A protein surface that mixes greasy side chains with arginines asks two things of a binder: cover the hydrophobic atoms, and leave the charges with water or a polar partner. One site on the bacillithiol system redox-active protein YtxJ, from Croceimicrobium, posed this problem across a helix and its adjoining loop.

The target sequence was: MNIRTLTDPAQFEEIDQVSEQEFAIIFKHSTRCVISAMAWNRLQRDWDEHLSDLPVYFLDLIKYRTTSDAVSRHYGVDHESPQLILLKEGRVQYQTSHNGINVKDIKELVNG

The starting design was a 92-residue minibinder: SRRERERERLKSLMNFIMDMLSALKSFTKKNKDVLKKASKKDRKKVKKMKRKAKKLKKQAKKAKTPEQAQKVANKLMKVAYTLQSIVDKALQ

Folding the sequences together gives this model.
Amino acid sequence: MNIRTLTDPAQFEEIDQVSEQEFAIIFKHSTRCVISAMAWNRLQRDWDEHLSDLPVYFLDLIKYRTTSDAVSRHYGVDHESPQLILLKEGRVQYQTSHNGINVKDIKELVNG
Amino acid sequence: SRRERERERLKSLMNFIMDMLSALKSFTKKNKDVLKKASKKDRKKVKKMKRKAKKLKKQAKKAKTPEQAQKVANKLMKVAYTLQSIVDKALQ
């Protein structure tokens, strides 16, 4: 799993640029929440070779609250926790939260 | 087929429910000492939430549709938020 951190809105330019050729993911996580922790663990557990190079930007929304708010404004998505946002060419292709976060759906979107 | 996609959605929801049950079991075990420091009222609520989780597990096993399983998943998430809130309060 290609894990990066998202801590600063200045990184949105980088994320958008990375997403021009490939997909990129922003994963919003509440680090003390059992639901968020479970969702993150499921994502890592089920991650496979077909997605191995897809960059995943991990955002600790408790620590980086301003950046979390900026994600919602920049990409035009309502905030959820946990939340997964799939980007291509700097635009949201898919977003989901809670029980909707699963590797199978991501593979289908990326490979389709 | 639609029937195949519906079965896969149900299977995915069942997997989520089982993973959440496992995560809650680990969460309560990890926070055992913190929960002993909770108020008598909150300790009773923890017992109630554990019983509810067992009941929801049984309901999930009987679910025949994604909608039925989703209702169980939603209720189980509420149990998780309640247990999380009790632990956070006890840590204050």

Every structure and binding outcome here came from prediction, and none was measured. The binder faced the site with helices 1 and 3. Each candidate was made from the running best, and its edits were kept only if it did better.

With D19N/M20H/Q84H, predicted engagement was severely impaired. On helix 1, D19 had formed salt bridges with target R42 and R45, and M20 had rested against target I35 and M38. On helix 3, Q84 had hydrogen-bonded to the target backbone at R32 and V34. The candidate could not be placed reliably, and no single edit could be blamed.

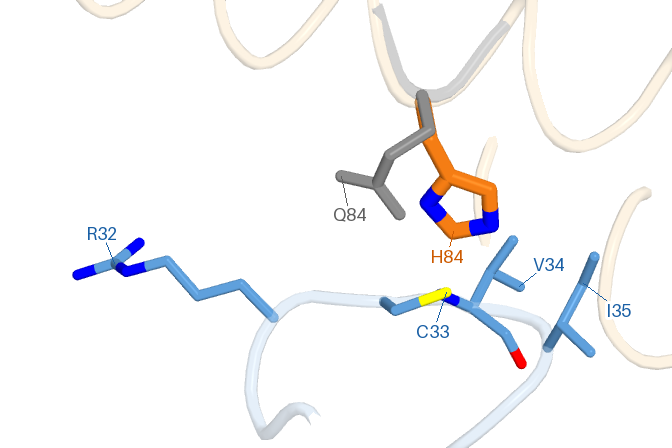
Q84H overlaid on the earlier pose near target R32, C33, V34 and I35, with the old side chain gray, the new one orange and target residues blue. Only one of the repeated predictions is pictured each time, with dashes for its possible hydrogen bonds; some don't hold up in repeat predictions, and the text doesn't count them.

With M77Q/Y81T in place, the target was predicted to be engaged less well than by the running best. Both helix 3 residues had touched target I35, and M77 also reached target H98. No dependable pose emerged, perhaps because a polar glutamine and a short threonine made a poor cover for isoleucine.

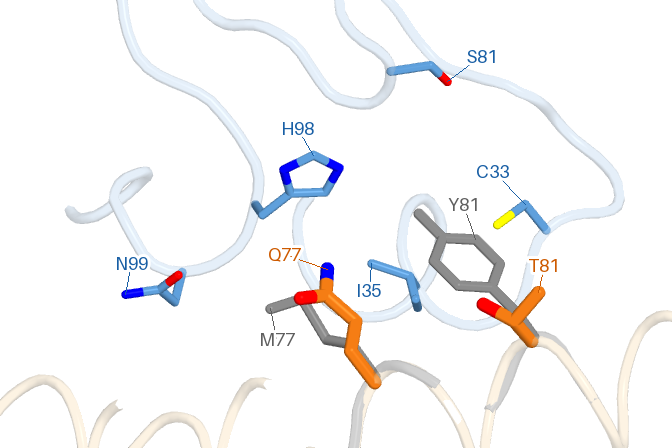
M77Q/Y81T overlaid on the earlier pose near target I35, H98 and N99.

Once F16W/D19S/K30T was made, the binder was expected to grip more tightly, and this became the running best. All three edits lay on helix 1, and the pose shifted. W16 kept target M38 but gave up the phenylalanine's contacts with target R42, H98 and N99. S19 stayed against target M38 and R42 without the salt bridges, and T30 reached target T31, where lysine had found no steady partner.

Elsewhere, A23 gained target A37, and F27 gained target R32 and C33. E8 lost its salt bridge to target K104, M20 left target I35, and L24 left target V34. A better fit against the loop may have outweighed these losses, though the three edits shared the credit.

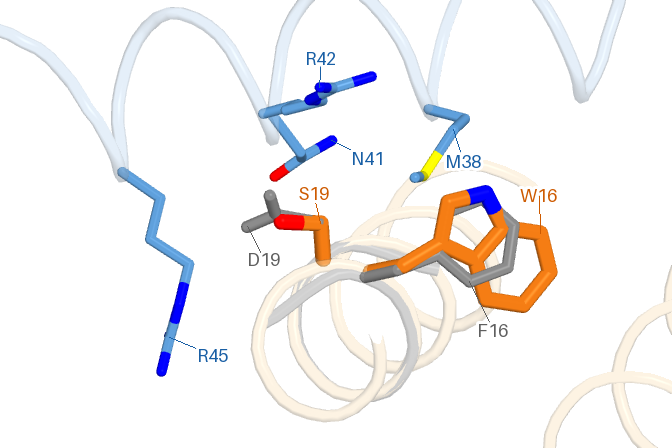
F16W and D19S near target M38, N41, R42 and R45, with the old binder overlaid on the new pose.

With M18K/S26D added, predicted binding rose, and both helix 1 edits were carried forward. K18 lay against target R45 as methionine had. S26 had only grazed target A37 and N41, whereas D26 hydrogen-bonded to that asparagine. A carboxylate accepts hydrogen bonds readily from an amide, making this a plausible source of the gain, but neither edit was tested alone.

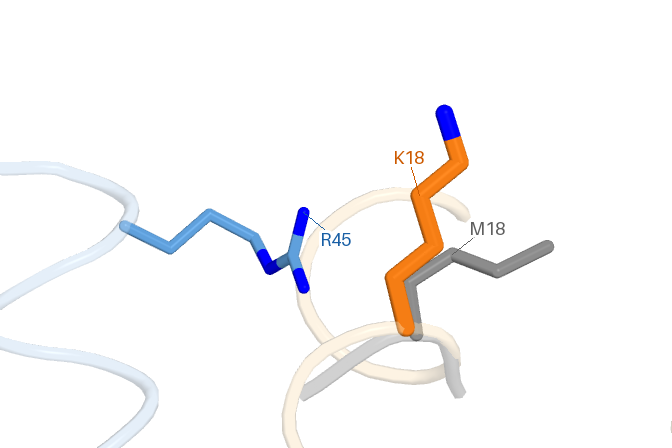
M18K beside target R45.

When the binder took on S19Q, its modelled engagement was badly impaired. In the running best, S19 sat against target N41 and R42 and hydrogen-bonded to target R45. Glutamine can also form hydrogen bonds, yet no credible pose remained, suggesting that it was too long for the space.

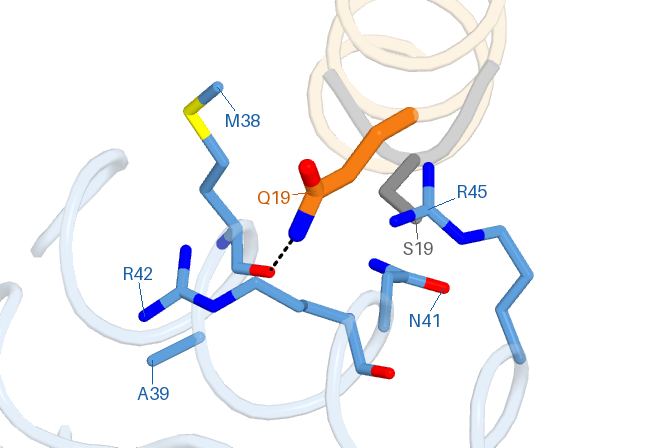
S19Q among target M38, N41, R42 and R45.

The A80I/Y81F/D88F candidate was predicted to engage the target far worse than the running best. Along helix 3, A80 had met target V34, Y81 had met target I35, and D88 had skimmed target R32. Extra bulk at position 80 may have crowded the interface, but with three edits and no trustworthy pose, that remained a guess.

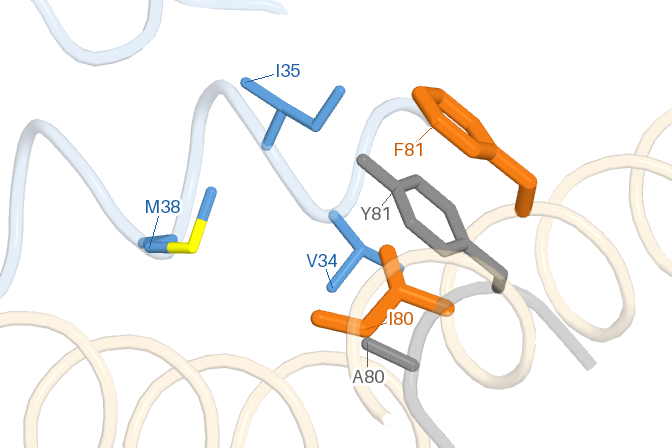
A80I and Y81F near target V34, I35 and M38.

After L24Y/A80S/L91Y, the computed grip was much looser. L24 had leaned on target M38, while Y24 found no stable contact. S80 still met target V34, Y91 still met target R32, and S22 gained target N41. Losing the leucine contact or putting a hydroxyl beside a valine could each have been costly.

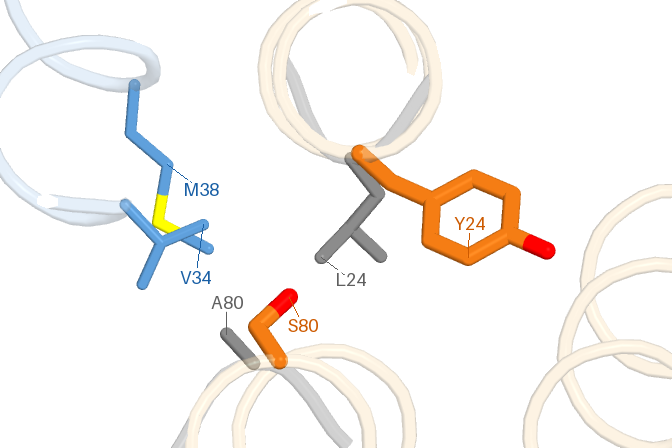
L24Y and A80S near target V34 and M38.

With D88E in place, predicted binding fell. The longer acid still only brushed target R32 and formed no salt bridge. M20 gained target V34, but S19 lost target N41, and Q84 lost its hydrogen bond to the target R32 backbone. Those losses may have explained the decline.

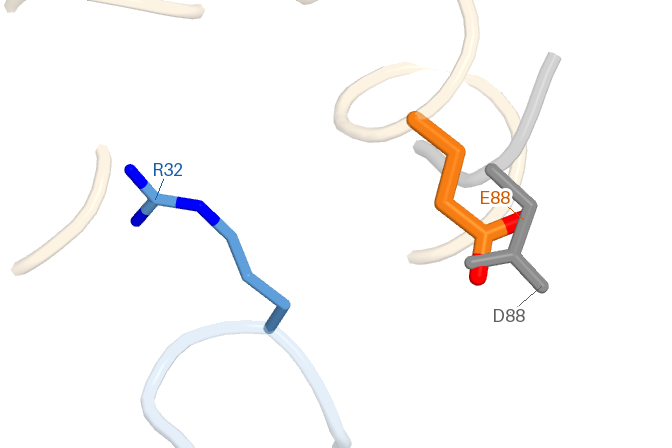
D88E beside target R32.

When the binder took on L91F, predicted engagement was roughly preserved, so the running best kept its leucine. Either side chain lay against target R32 from the end of helix 3, and the ring apparently added little. S19 lost its contact with target N41 here too, hinting that this loss alone mattered little.

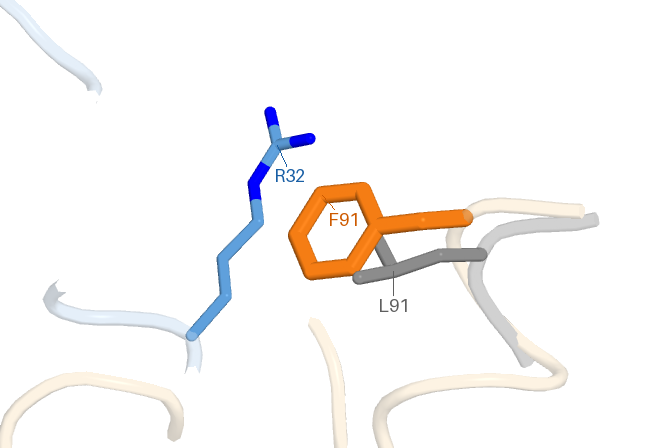
L91F beside target R32.

With V34P in the binder, the target was engaged less well in the prediction. This helix 1 position had no steady target contact before or after, so contacts did not explain the result. Proline lacks the backbone hydrogen that helices rely on and may have disturbed the binder's own structure.

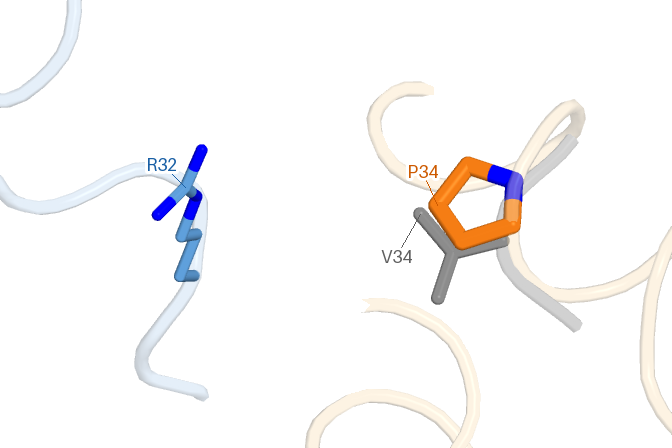
The binder's V34P edit, shown with target R32.

Once W16E/M77S/Q84N was made, the expected grip loosened sharply, and no convincing pose was found. W16 had by now touched target M38 and R42, M77 had also covered that methionine, and Q84 had bonded to the target backbone. The edits plausibly stripped away hydrophobic cover while shortening the amide's reach, though their effects could not be separated.

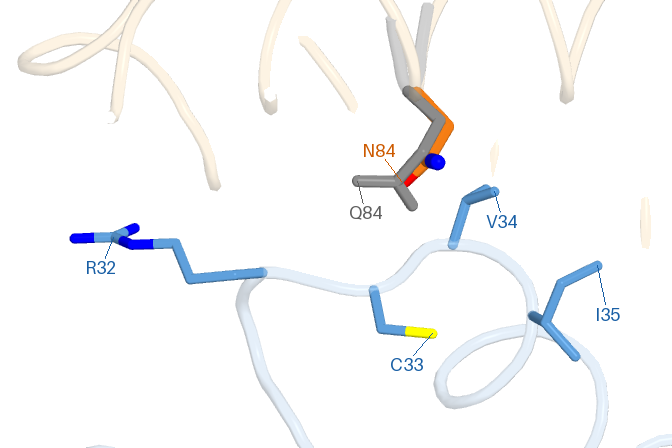
Q84N overlaid on the earlier pose near target R32, C33, V34 and I35.

With F27V, modelled binding dropped. The helix 1 ring had spanned target R32, C33 and V34, and valine reached only the last. M20 and L24 picked up target V34 as A80 and Q84 lost their packing against it, and S22 gained target N41. This rearrangement apparently did not replace the ring's hold on the loop.

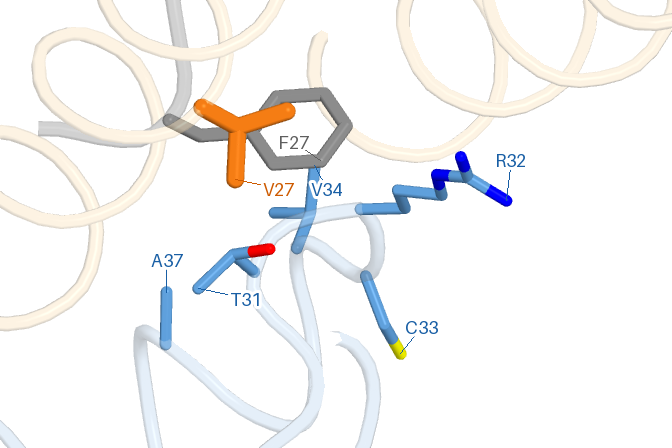
F27V near target T31, R32, C33, V34 and A37.

Taking on M20Q impaired the binder's predicted engagement. Q20 kept the contact with target M38 and added target R42, while S19 traded packing against target N41 for a hydrogen bond. However, W16 came away from target M38 and K18 from target R45. A polar amide was probably a poorer neighbor for the target's methionine.

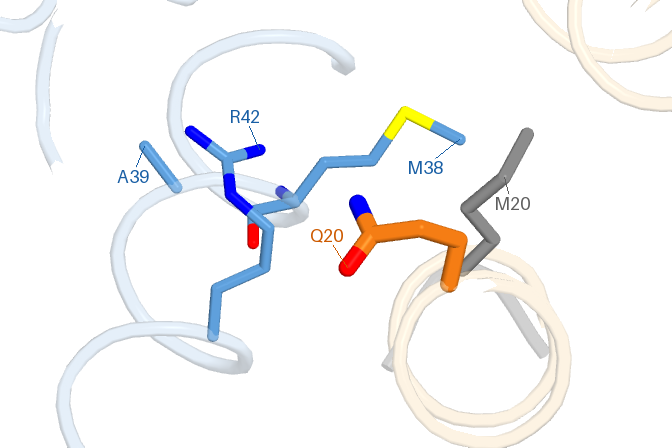
M20Q near target M38, A39 and R42.

With F27E in place, computed engagement was far worse than for the running best. The ring had covered target R32, C33 and V34, and with glutamate the binder had no reliable placement, despite the nearby arginine. Together with the milder loss from valine, this suggested that both size and hydrophobicity mattered here.

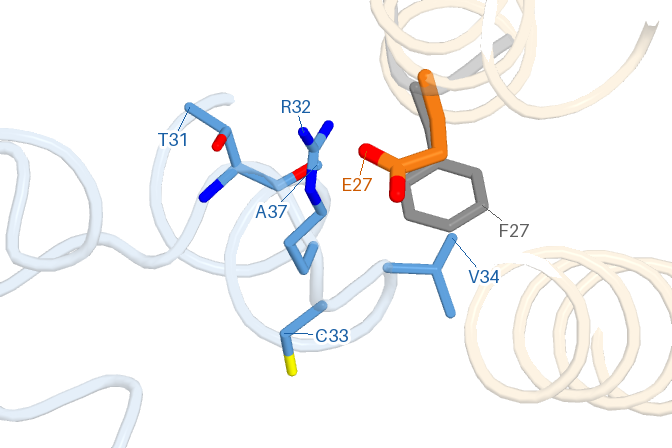
F27E overlaid on the earlier pose near target R32, C33 and V34.

Once S19D restored the starting residue, the binder was predicted to grip much more loosely. Aspartate kept target N41 and R42, added target M38, and replaced serine's hydrogen bond to target R45 with a salt bridge. The richer contacts did not explain the loss. As with glutamine, crowding was a possible cause, as was the cost of pulling water off a charge. This reversal also suggested that D19S had contributed to the earlier gain.

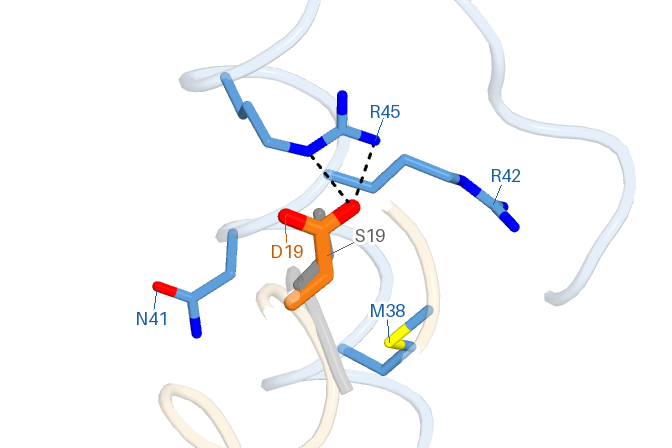
S19D among target M38, N41, R42 and R45.

With D88W, predicted binding declined. Where aspartate had hardly reached target R32, tryptophan hydrogen-bonded to its backbone, but Q84 lost its own bond there. Both single edits at position 88 thus cost the same Q84 bond, a plausible common cause.

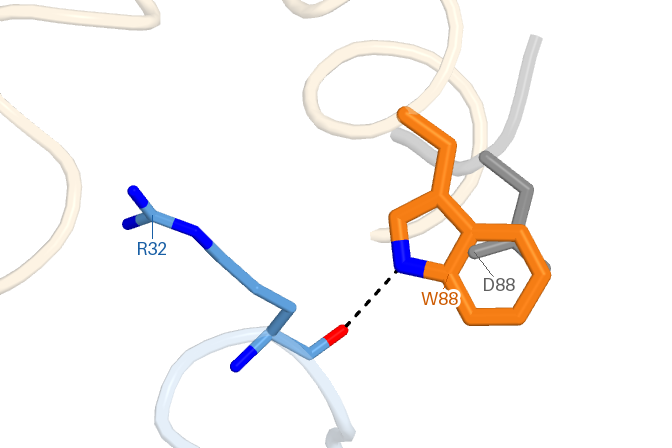
D88W beside target R32.

When the binder took on A23G, its predicted engagement was enhanced, and the edit was kept. Alanine had pressed against target A37 and M38, whereas glycine only skimmed those residues and target N41. Neighboring S22 gained a contact with that asparagine. Glycine usually destabilizes a helix, but removing the methyl group may have let helix 1 settle more comfortably against the target.

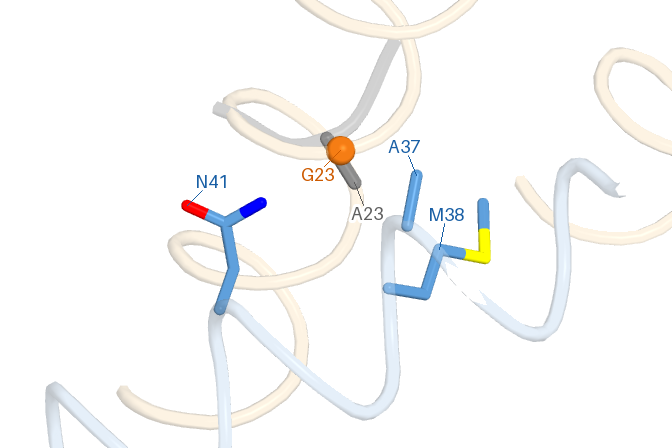
A23G near target A37, M38 and N41.

The overall best design carried F16W/M18K/D19S/A23G/S26D/K30T. It had a confidently modelled interface and was predicted to bind far better than the start.

Its sequence was: SRRERERERLKSLMNWIKSMLSGLKDFTKTNKDVLKKASKKDRKKVKKMKRKAKKLKKQAKKAKTPEQAQKVANKLMKVAYTLQSIVDKALQ

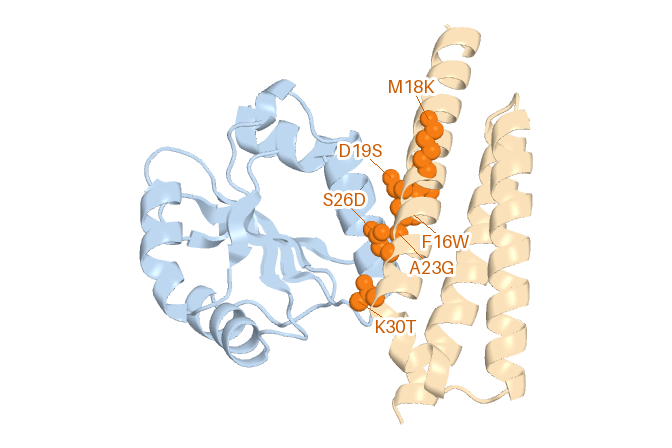
The final complex, with the target pale blue, the binder pale orange and side chains that differ from the start as orange spheres.

The predictions favored hydrophobic cover for target V34, I35 and M38, supplied by binder W16, M20, L24, M77, A80 and Y81, with the large ring of F27 extending onto the loop. Single edits supported this at positions 20 and 27, while the others were changed only in groups. Facing the target helix, very small residues did best: serine at 19 and glycine at 23.

Around that core, the favored design had hydrogen bonds from D26 to target N41, from S19 to target R45, and from N31 and Q84 to the target backbone. At the edges, K18 met target R45, T30 met target T31, and position 91 accepted leucine or phenylalanine. The predictions argued against polar replacements in the hydrophobic patch, proline in helix 1, edits at 88 that disturbed Q84, and larger residues at 19, even one that offered a salt bridge.